Designing a small helical binder for a flavodoxin-like protein

The surface this binder covers runs from one helix, across a loop and a strand, to a second helix, mixing nonpolar side chains with charged ones. It belongs to the target, a flavodoxin-like domain-containing protein from Bacillaceae.

Target sequence: MSCNGIRAGIVYASITGNTRELAEIIADGFRKHKIEPAFCHAGSFPAWQLGELDLLAVVTYTWGNGEIPSEMKPVYEAIASQAPKQLITGAAGSGDSFYPAYCGAVDKFRDLLFVHTQLAVTLKVELMPQESDRERCQRFTDILVNRCLASAAT

Starting binder, a miniprotein of 86 residues: GSSSLKKYSAELLKLAEELEKVYKSDDVGDAEKFEELRKEADKVKEKMFKSAKSSEVIKMLKKLLADAPESRRPIIYRIYYAAKKQ

Backbone model:
């Protein structure tokens, strides 16, 4: 089974640019698999799109004391109510380990995705992604794609 | 039967403890463990619904959720919401 038929999506929100950069690195990881992801800011992400994807990466920052940012709350509710059970998913985010509740929004999406989908992988990055983070992002996308290919083979 | 349901509930609670441990380890290194736990939880779900009426399974799952700490609820919720998404 080739990667060409895989429908991947990335939904993200960012305030300082760190999380958008992380989402862009993840998008490049999918492109190395010849997959062009639907790259969508959370504010523009329609809930029905969940039914048209094979893979979804949720890329979020953390607000307040470990909270999901307001921009990402509609995405959270859409996953809870409309995500197909077979959707293969990952949760990633950028945060600052100096503050309490480091990447708490990633943890909340992790739990939600595990409950409602086929959660495959999570990734937490500190601040602006560095060179070592690029390798971790590639592994993140490799795991998602390989899970989808393994699913198709059965 | 309900005696089989108690057995499968204990299996599910063990899986919940394993998932809690995975949450404490390296993110990308955990992918195989997430897959393993998800598959095991789905197998336990199948056994529960084969061994008892759906209403009895759902009642047991609600009891497990009421007693479980938040960190152990995701694996129980996975089965519960799979049963409720009609």

On the target, the first of these helices carries R110, D111, F114 and V115, the loop includes T117 to A120, the strand includes V121 to K124, and the second helix carries R136, R139, I143 and R147. Every structure and outcome here is computed, and none has been confirmed by experiment. Each design edits the best binder so far, called the current lead, which at first is the starting sequence.

1. Binder loop residue D27 rests against target K124 and hydrogen-bonds to its backbone. How does D27H look for binding? Unremarkable, with predicted binding about the same. The histidine only grazes target T122, and the backbone hydrogen bond from binder A31 to target R147 also disappears. These interactions seem dispensable, but the edit brings no gain and is not kept.

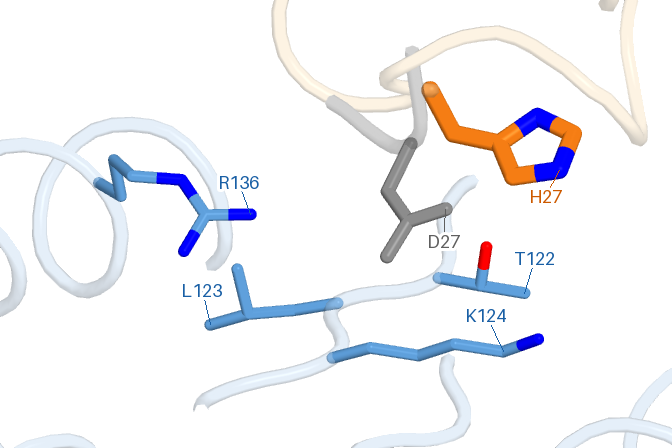
D27H near target T122, L123 and K124, with the old side chain in gray, the new one in orange and target residues in blue. Each close-up shows one of several predicted models, with close polar atoms joined by dashes; only those that persist from model to model count as bonds in the text.

2. R78, on binder helix 4, lies against target F114 and V115 and hydrogen-bonds to the backbone of F114 and T117. Would R78D be preferred over the current lead? No, the lead is predicted to bind far better. The variant cannot be placed reliably on the target. A short, negative aspartate cannot donate hydrogen bonds to backbone carbonyls as arginine does, so the edit probably removes an anchor.

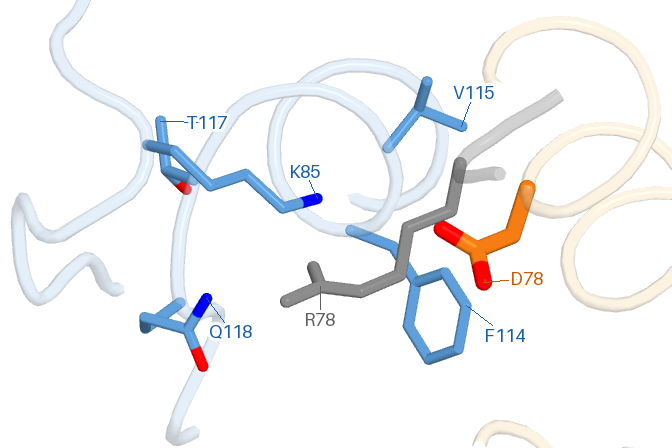
R78D with target F114, V115 and T117.

3. E35, on binder helix 2, touches target R147 and forms a salt bridge with it. What does E35L do to affinity? Nothing meaningful; predicted affinity holds steady, and the lead stays. Leucine still lies against R147 without pairing with its charge, which suggests that the salt bridge is worth little or that nonpolar contact makes up for it.

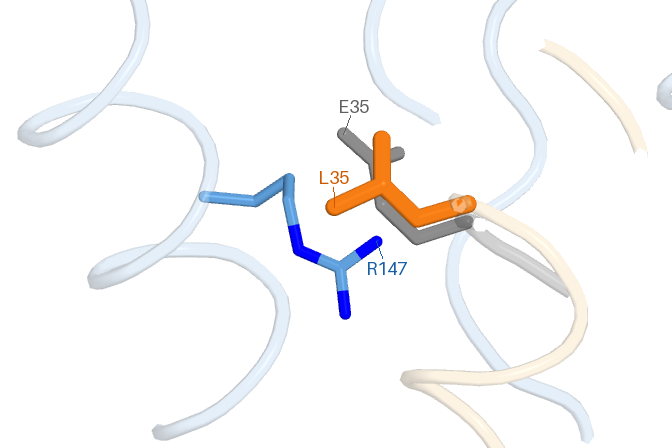
E35L beside target R147.

4. I79, on binder helix 4, has no consistent contact with the target. Is I79V a stronger binder than the current lead? No, the two are computed to be equivalent, and isoleucine stays. Valine makes no lasting contact either, so the missing methyl group probably goes unnoticed at the interface.

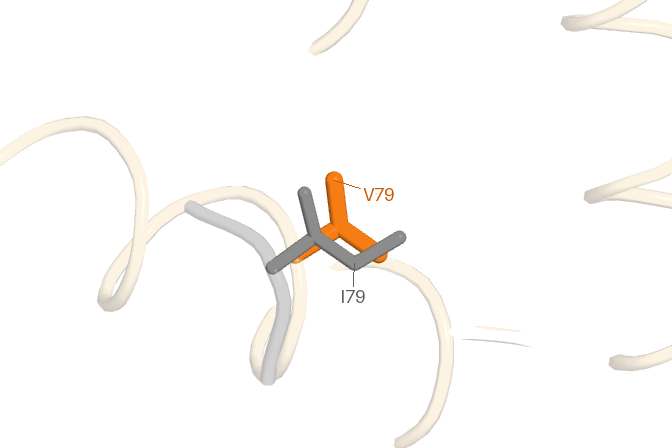
I79V, with no target residue near enough to be shown.

5. Binder R38 touches and hydrogen-bonds to target Q118 while sitting near the positive R147, and binder I75 leans on target F114. How does R38M/I75V look for binding? Very poor; predicted binding deteriorates sharply, and no dependable bound arrangement emerges. Methionine lacks arginine's hydrogen-bond donors, and valine has less reach toward F114. Either could matter, and this design cannot separate them.

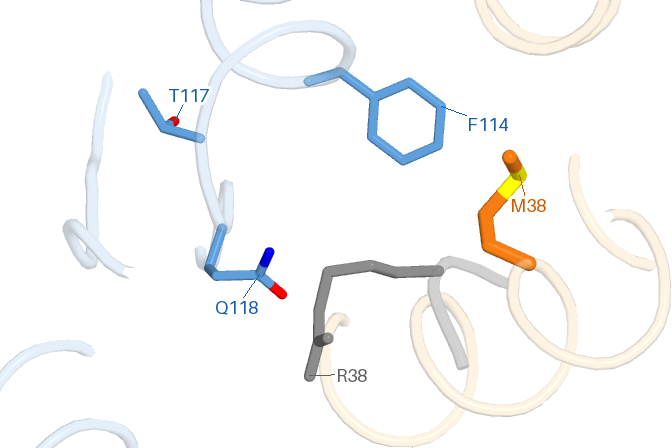
R38M with target F114, T117 and Q118.

6. Binder A31 touches target I143 and makes a backbone hydrogen bond to R147, the salt-bridge partner of binder E35. Would A31R/E35F be preferred over the current lead? No, the lead is expected to bind better. The new arginine meets target V121, while the phenylalanine spreads across I88, Q118, A120 and R147. Two bulky residues a turn apart may disturb the seating of helix 2, despite the ring's broad contact.

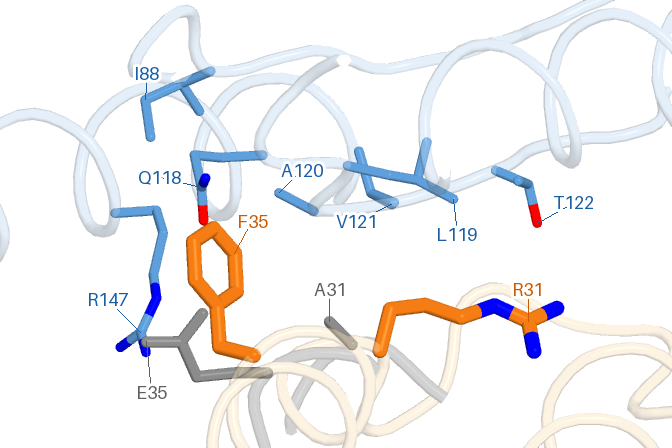
A31R/E35F among target I88, Q118, A120, V121 and R147.

7. Binder I75 and R78 both touch target F114, and R78 also reaches V115 and bonds to the nearby backbone. What does I75D/R78W do to affinity? It lowers predicted affinity greatly, leaving the binder's position uncertain. The pair puts a charge beside a nonpolar ring and removes arginine's hydrogen-bonding group. Both are plausible penalties, though their shares are unknown.

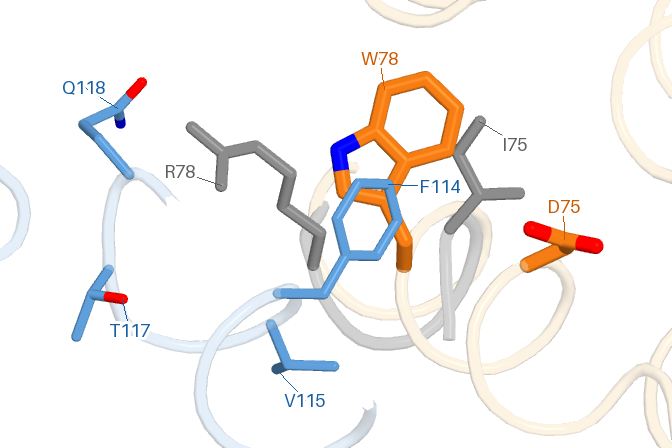
I75D/R78W with target F114, V115 and T117.

8. Binder R78 bonds to the target backbone at F114 and T117, while binder K85 only brushes target A83 and H116. Is R78F/K85R a stronger binder than the current lead? No, it is modelled as weaker. Phenylalanine keeps contact with F114 but loses the hydrogen bonds, and binder R85 comes up against the target's own K85. Lost bonds and repulsion between positive charges could both contribute.

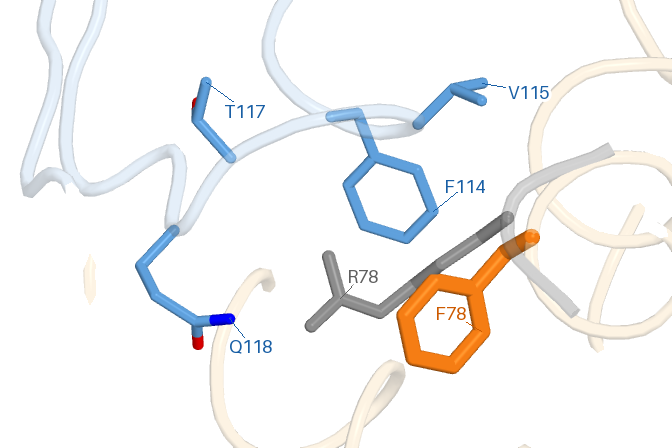
R78F with target F114, V115 and T117.

9. Binder A31 sits against target I143, and both A31 and E35 interact with target R147. How does A31L/E35Y look for binding? Poor; predicted binding deteriorates. Leucine makes only glancing contact with target A120 and R147, and tyrosine lies against R147 without a salt bridge. As in design 6, enlarging both positions together may keep the helix from settling.

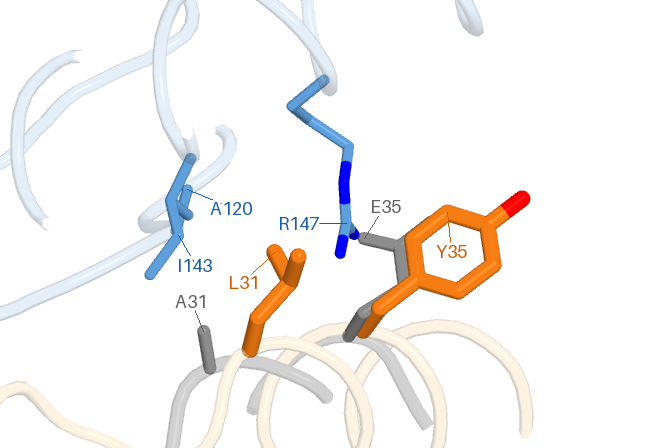
A31L/E35Y near target A120, I143 and R147.

10. Binder V28 touches target strand residues V121 and L123, and binder Y77 rests on target V115. Would V28L/Y77K be preferred over the current lead? Yes, it is predicted to bind better and becomes the lead. Leucine keeps the L123 contact and reaches target R136 and R139, while lysine still touches V115. The longer reach at 28 may help, but the gain could equally come from replacing the tyrosine.

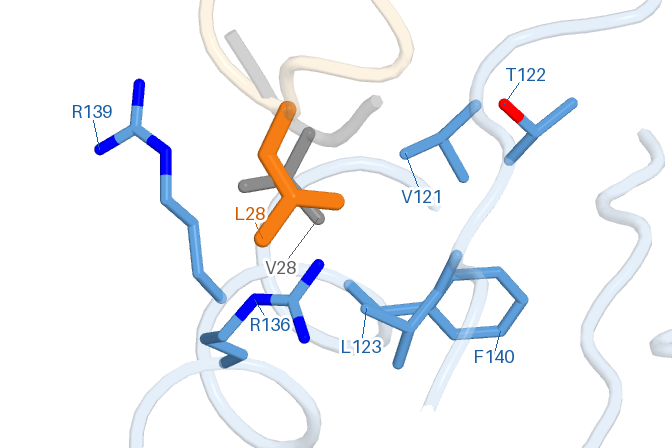
V28L among target V121, L123, R136 and R139.

11. Binder E35 still forms its salt bridge with target R147. What does E35A do to affinity? It raises predicted affinity, and the edit joins the lead. Alanine scarcely reaches R147, but its neighbours shift. Binder L28 gains target V121 and a backbone-to-backbone hydrogen bond with T122 while leaving R136. Binder A31 trades target I143 for A120, and binder F34 leaves V121. A smaller residue may let helix 2 sit more comfortably along the strand.

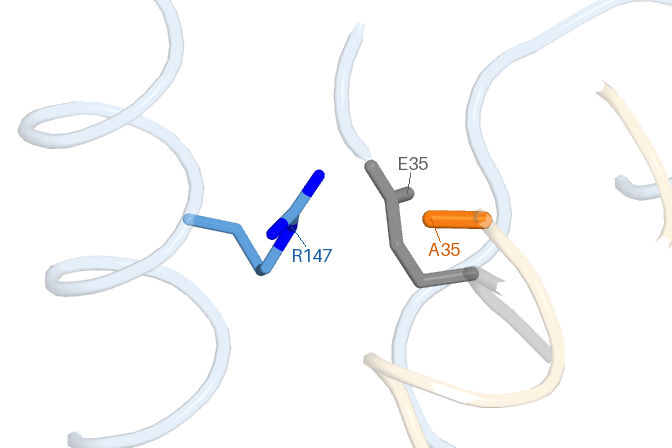
E35A beside target R147.

12. Binder A35 has only a faint contact with target R147. Is A35G a stronger binder than the current lead? No, it is predicted to be weaker, so alanine stays. Glycine also just grazes R147, and the neighbouring shifts of design 11 reverse, including the hydrogen bond to target T122. Glycine favors helices much less than alanine does, so a less stable helix 2 is a likely cause.

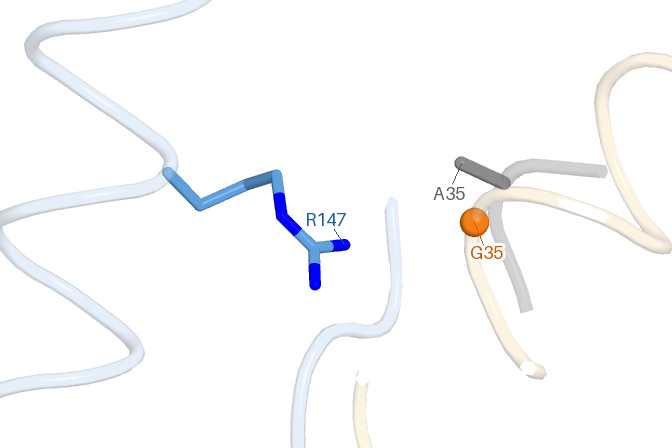
A35G beside target R147.

13. E32, on binder helix 2, only skims target R147. How does E32L look for binding? Poor; computed binding worsens. Leucine finds no steady partner. Binder L28 loses target V121, binder A31 moves from A120 to I143, and binder F34 picks up V121 and T122. The effect may be indirect, as these contacts do not clearly explain it.

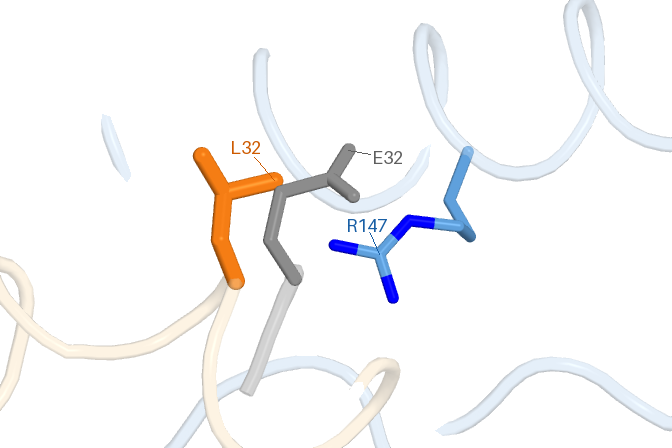
E32L beside target R147.

14. Y23, on binder helix 1, lies against target R110. Would Y23F be preferred over the current lead? Yes, it is expected to bind better, and the edit is carried forward. Phenylalanine keeps R110 and adds target F114 and L119, while binder L28 regains R136 and loses its hydrogen bond with T122. Without the polar hydroxyl, the ring probably fits this nonpolar patch better.

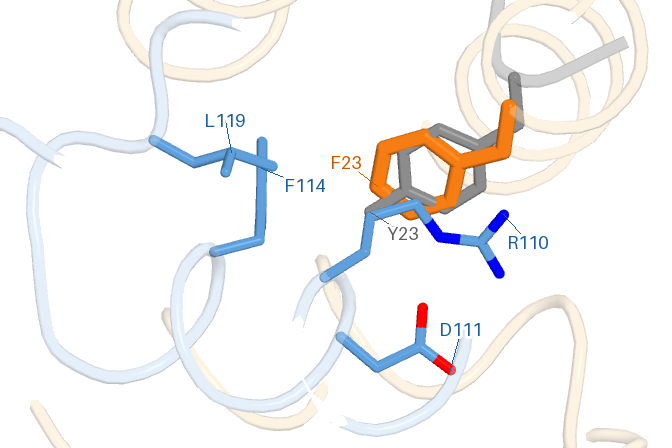
Y23F among target R110, D111, F114 and L119.

15. Binder R38 now touches target F114 and Q118, hydrogen-bonds to Q118 and the L119 backbone, and remains near R147. M60, on binder helix 3, has no regular target contact. What does R38S/M60V do to affinity? Predicted affinity holds steady, and neither edit is kept. Serine retains only the F114 contact, and valine stays off the target. Arginine's bonds appear dispensable, perhaps offset by repulsion from R147. This casts suspicion on I75V in design 5, although that design had a different lead and a different residue at 38.

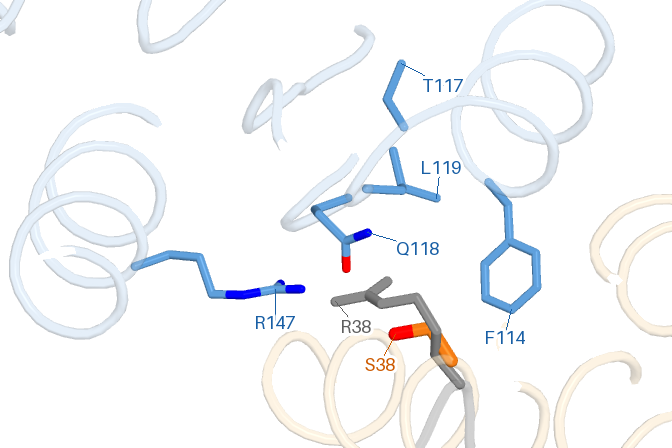
R38S with target F114, Q118, L119 and R147.

16. Binder L28 contacts target L123, R136 and R139, and binder K77 contacts target V115. Is L28R/K77Q a stronger binder than the current lead? No, it is modelled as equivalent, and the lead stays. Glutamine keeps the V115 contact, while arginine loses leucine's packing and sits near the positive R139. The contacts do not explain this tolerance, which cautions against crediting leucine alone for design 10.

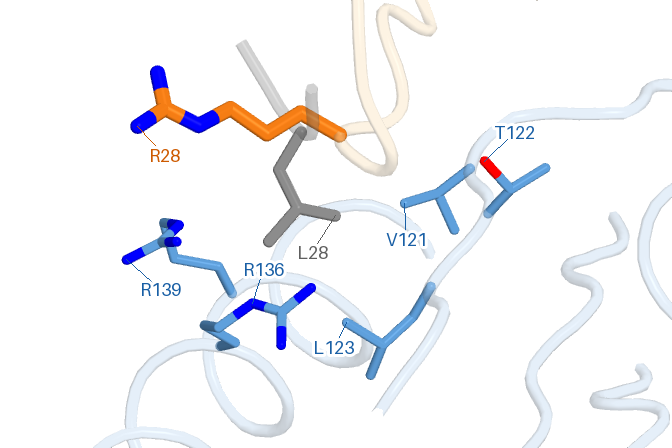
L28R near target L123, R136 and R139.

17. L19, on binder helix 1, rests against target F114. How does L19Y look for binding? Poor; predicted binding declines. Tyrosine keeps F114 and both touches and hydrogen-bonds to target D111. Binder F34 and L37 gain contacts with target R110 and F114 respectively, but binder F23 loses F114 and L119. The larger ring seems to crowd F23 out of its patch, at a cost the new bond does not repay.

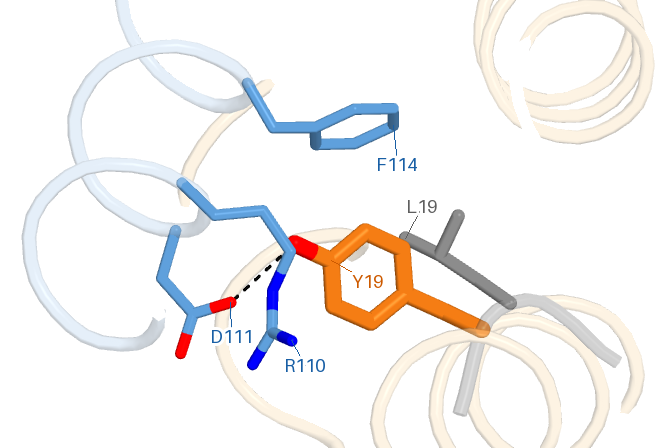
L19Y with target R110, D111 and F114.

18. Binder A31 now touches target V121 and I143. Would A31E be preferred over the current lead? No, neither is predicted to bind better, and alanine stays. Glutamate contacts target A120, I143 and R147 and forms a salt bridge with R147. The cost of drawing a charge partly out of water may cancel that attraction.

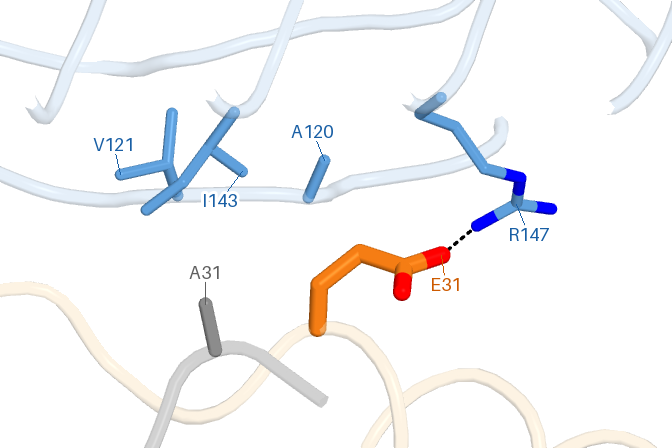
A31E among target A120, V121, I143 and R147.

The best overall is design 14, which carries Y23F/V28L/E35A/Y77K. It is predicted to bind far better than the starting binder, and its interface is modelled with confidence.

Final sequence: GSSSLKKYSAELLKLAEELEKVFKSDDLGDAEKFAELRKEADKVKEKMFKSAKSSEVIKMLKKLLADAPESRRPIIKRIYYAAKKQ

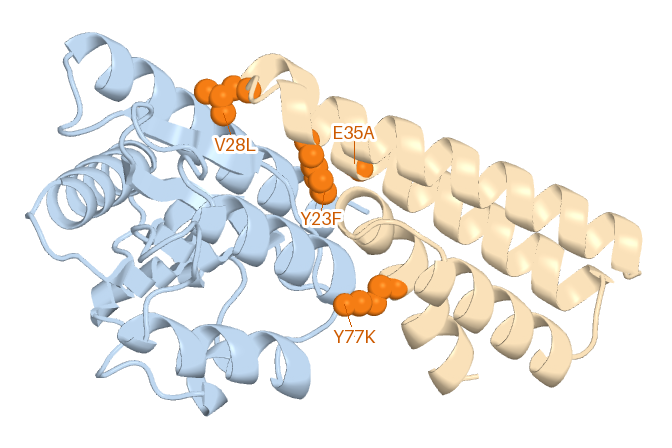
The whole final complex, with the target in pale blue, the binder in pale orange and side chains that differ from the start as orange spheres.

The predictions favor a binder that surrounds target F114 with nonpolar side chains: leucine at 19, phenylalanine at 23 and isoleucine at 75, although position 75 is only ever edited alongside another. They also favor arginine at 78, which bonds to the target backbone at F114 and T117; every design that replaces it fares worse. Binder P74, K77 and Y81 extend the interface over target D111, V115 and H116.

Along the target's loop and strand, binder F34 covers L119 to T122, and the predictions favor small, helix-forming alanine beside it at 35. Leucine at 28 with lysine at 77 is a favorable pair, though arginine with glutamine does about as well. Salt bridges to target R147 and the hydrogen bonds of binder D27 and R38 appear optional.

The predictions argue against tyrosine at 19 or 23, leucine at 32, glycine at 35, bulky residues at 31 and 35 together, and aspartate in the helix 4 positions that face target F114.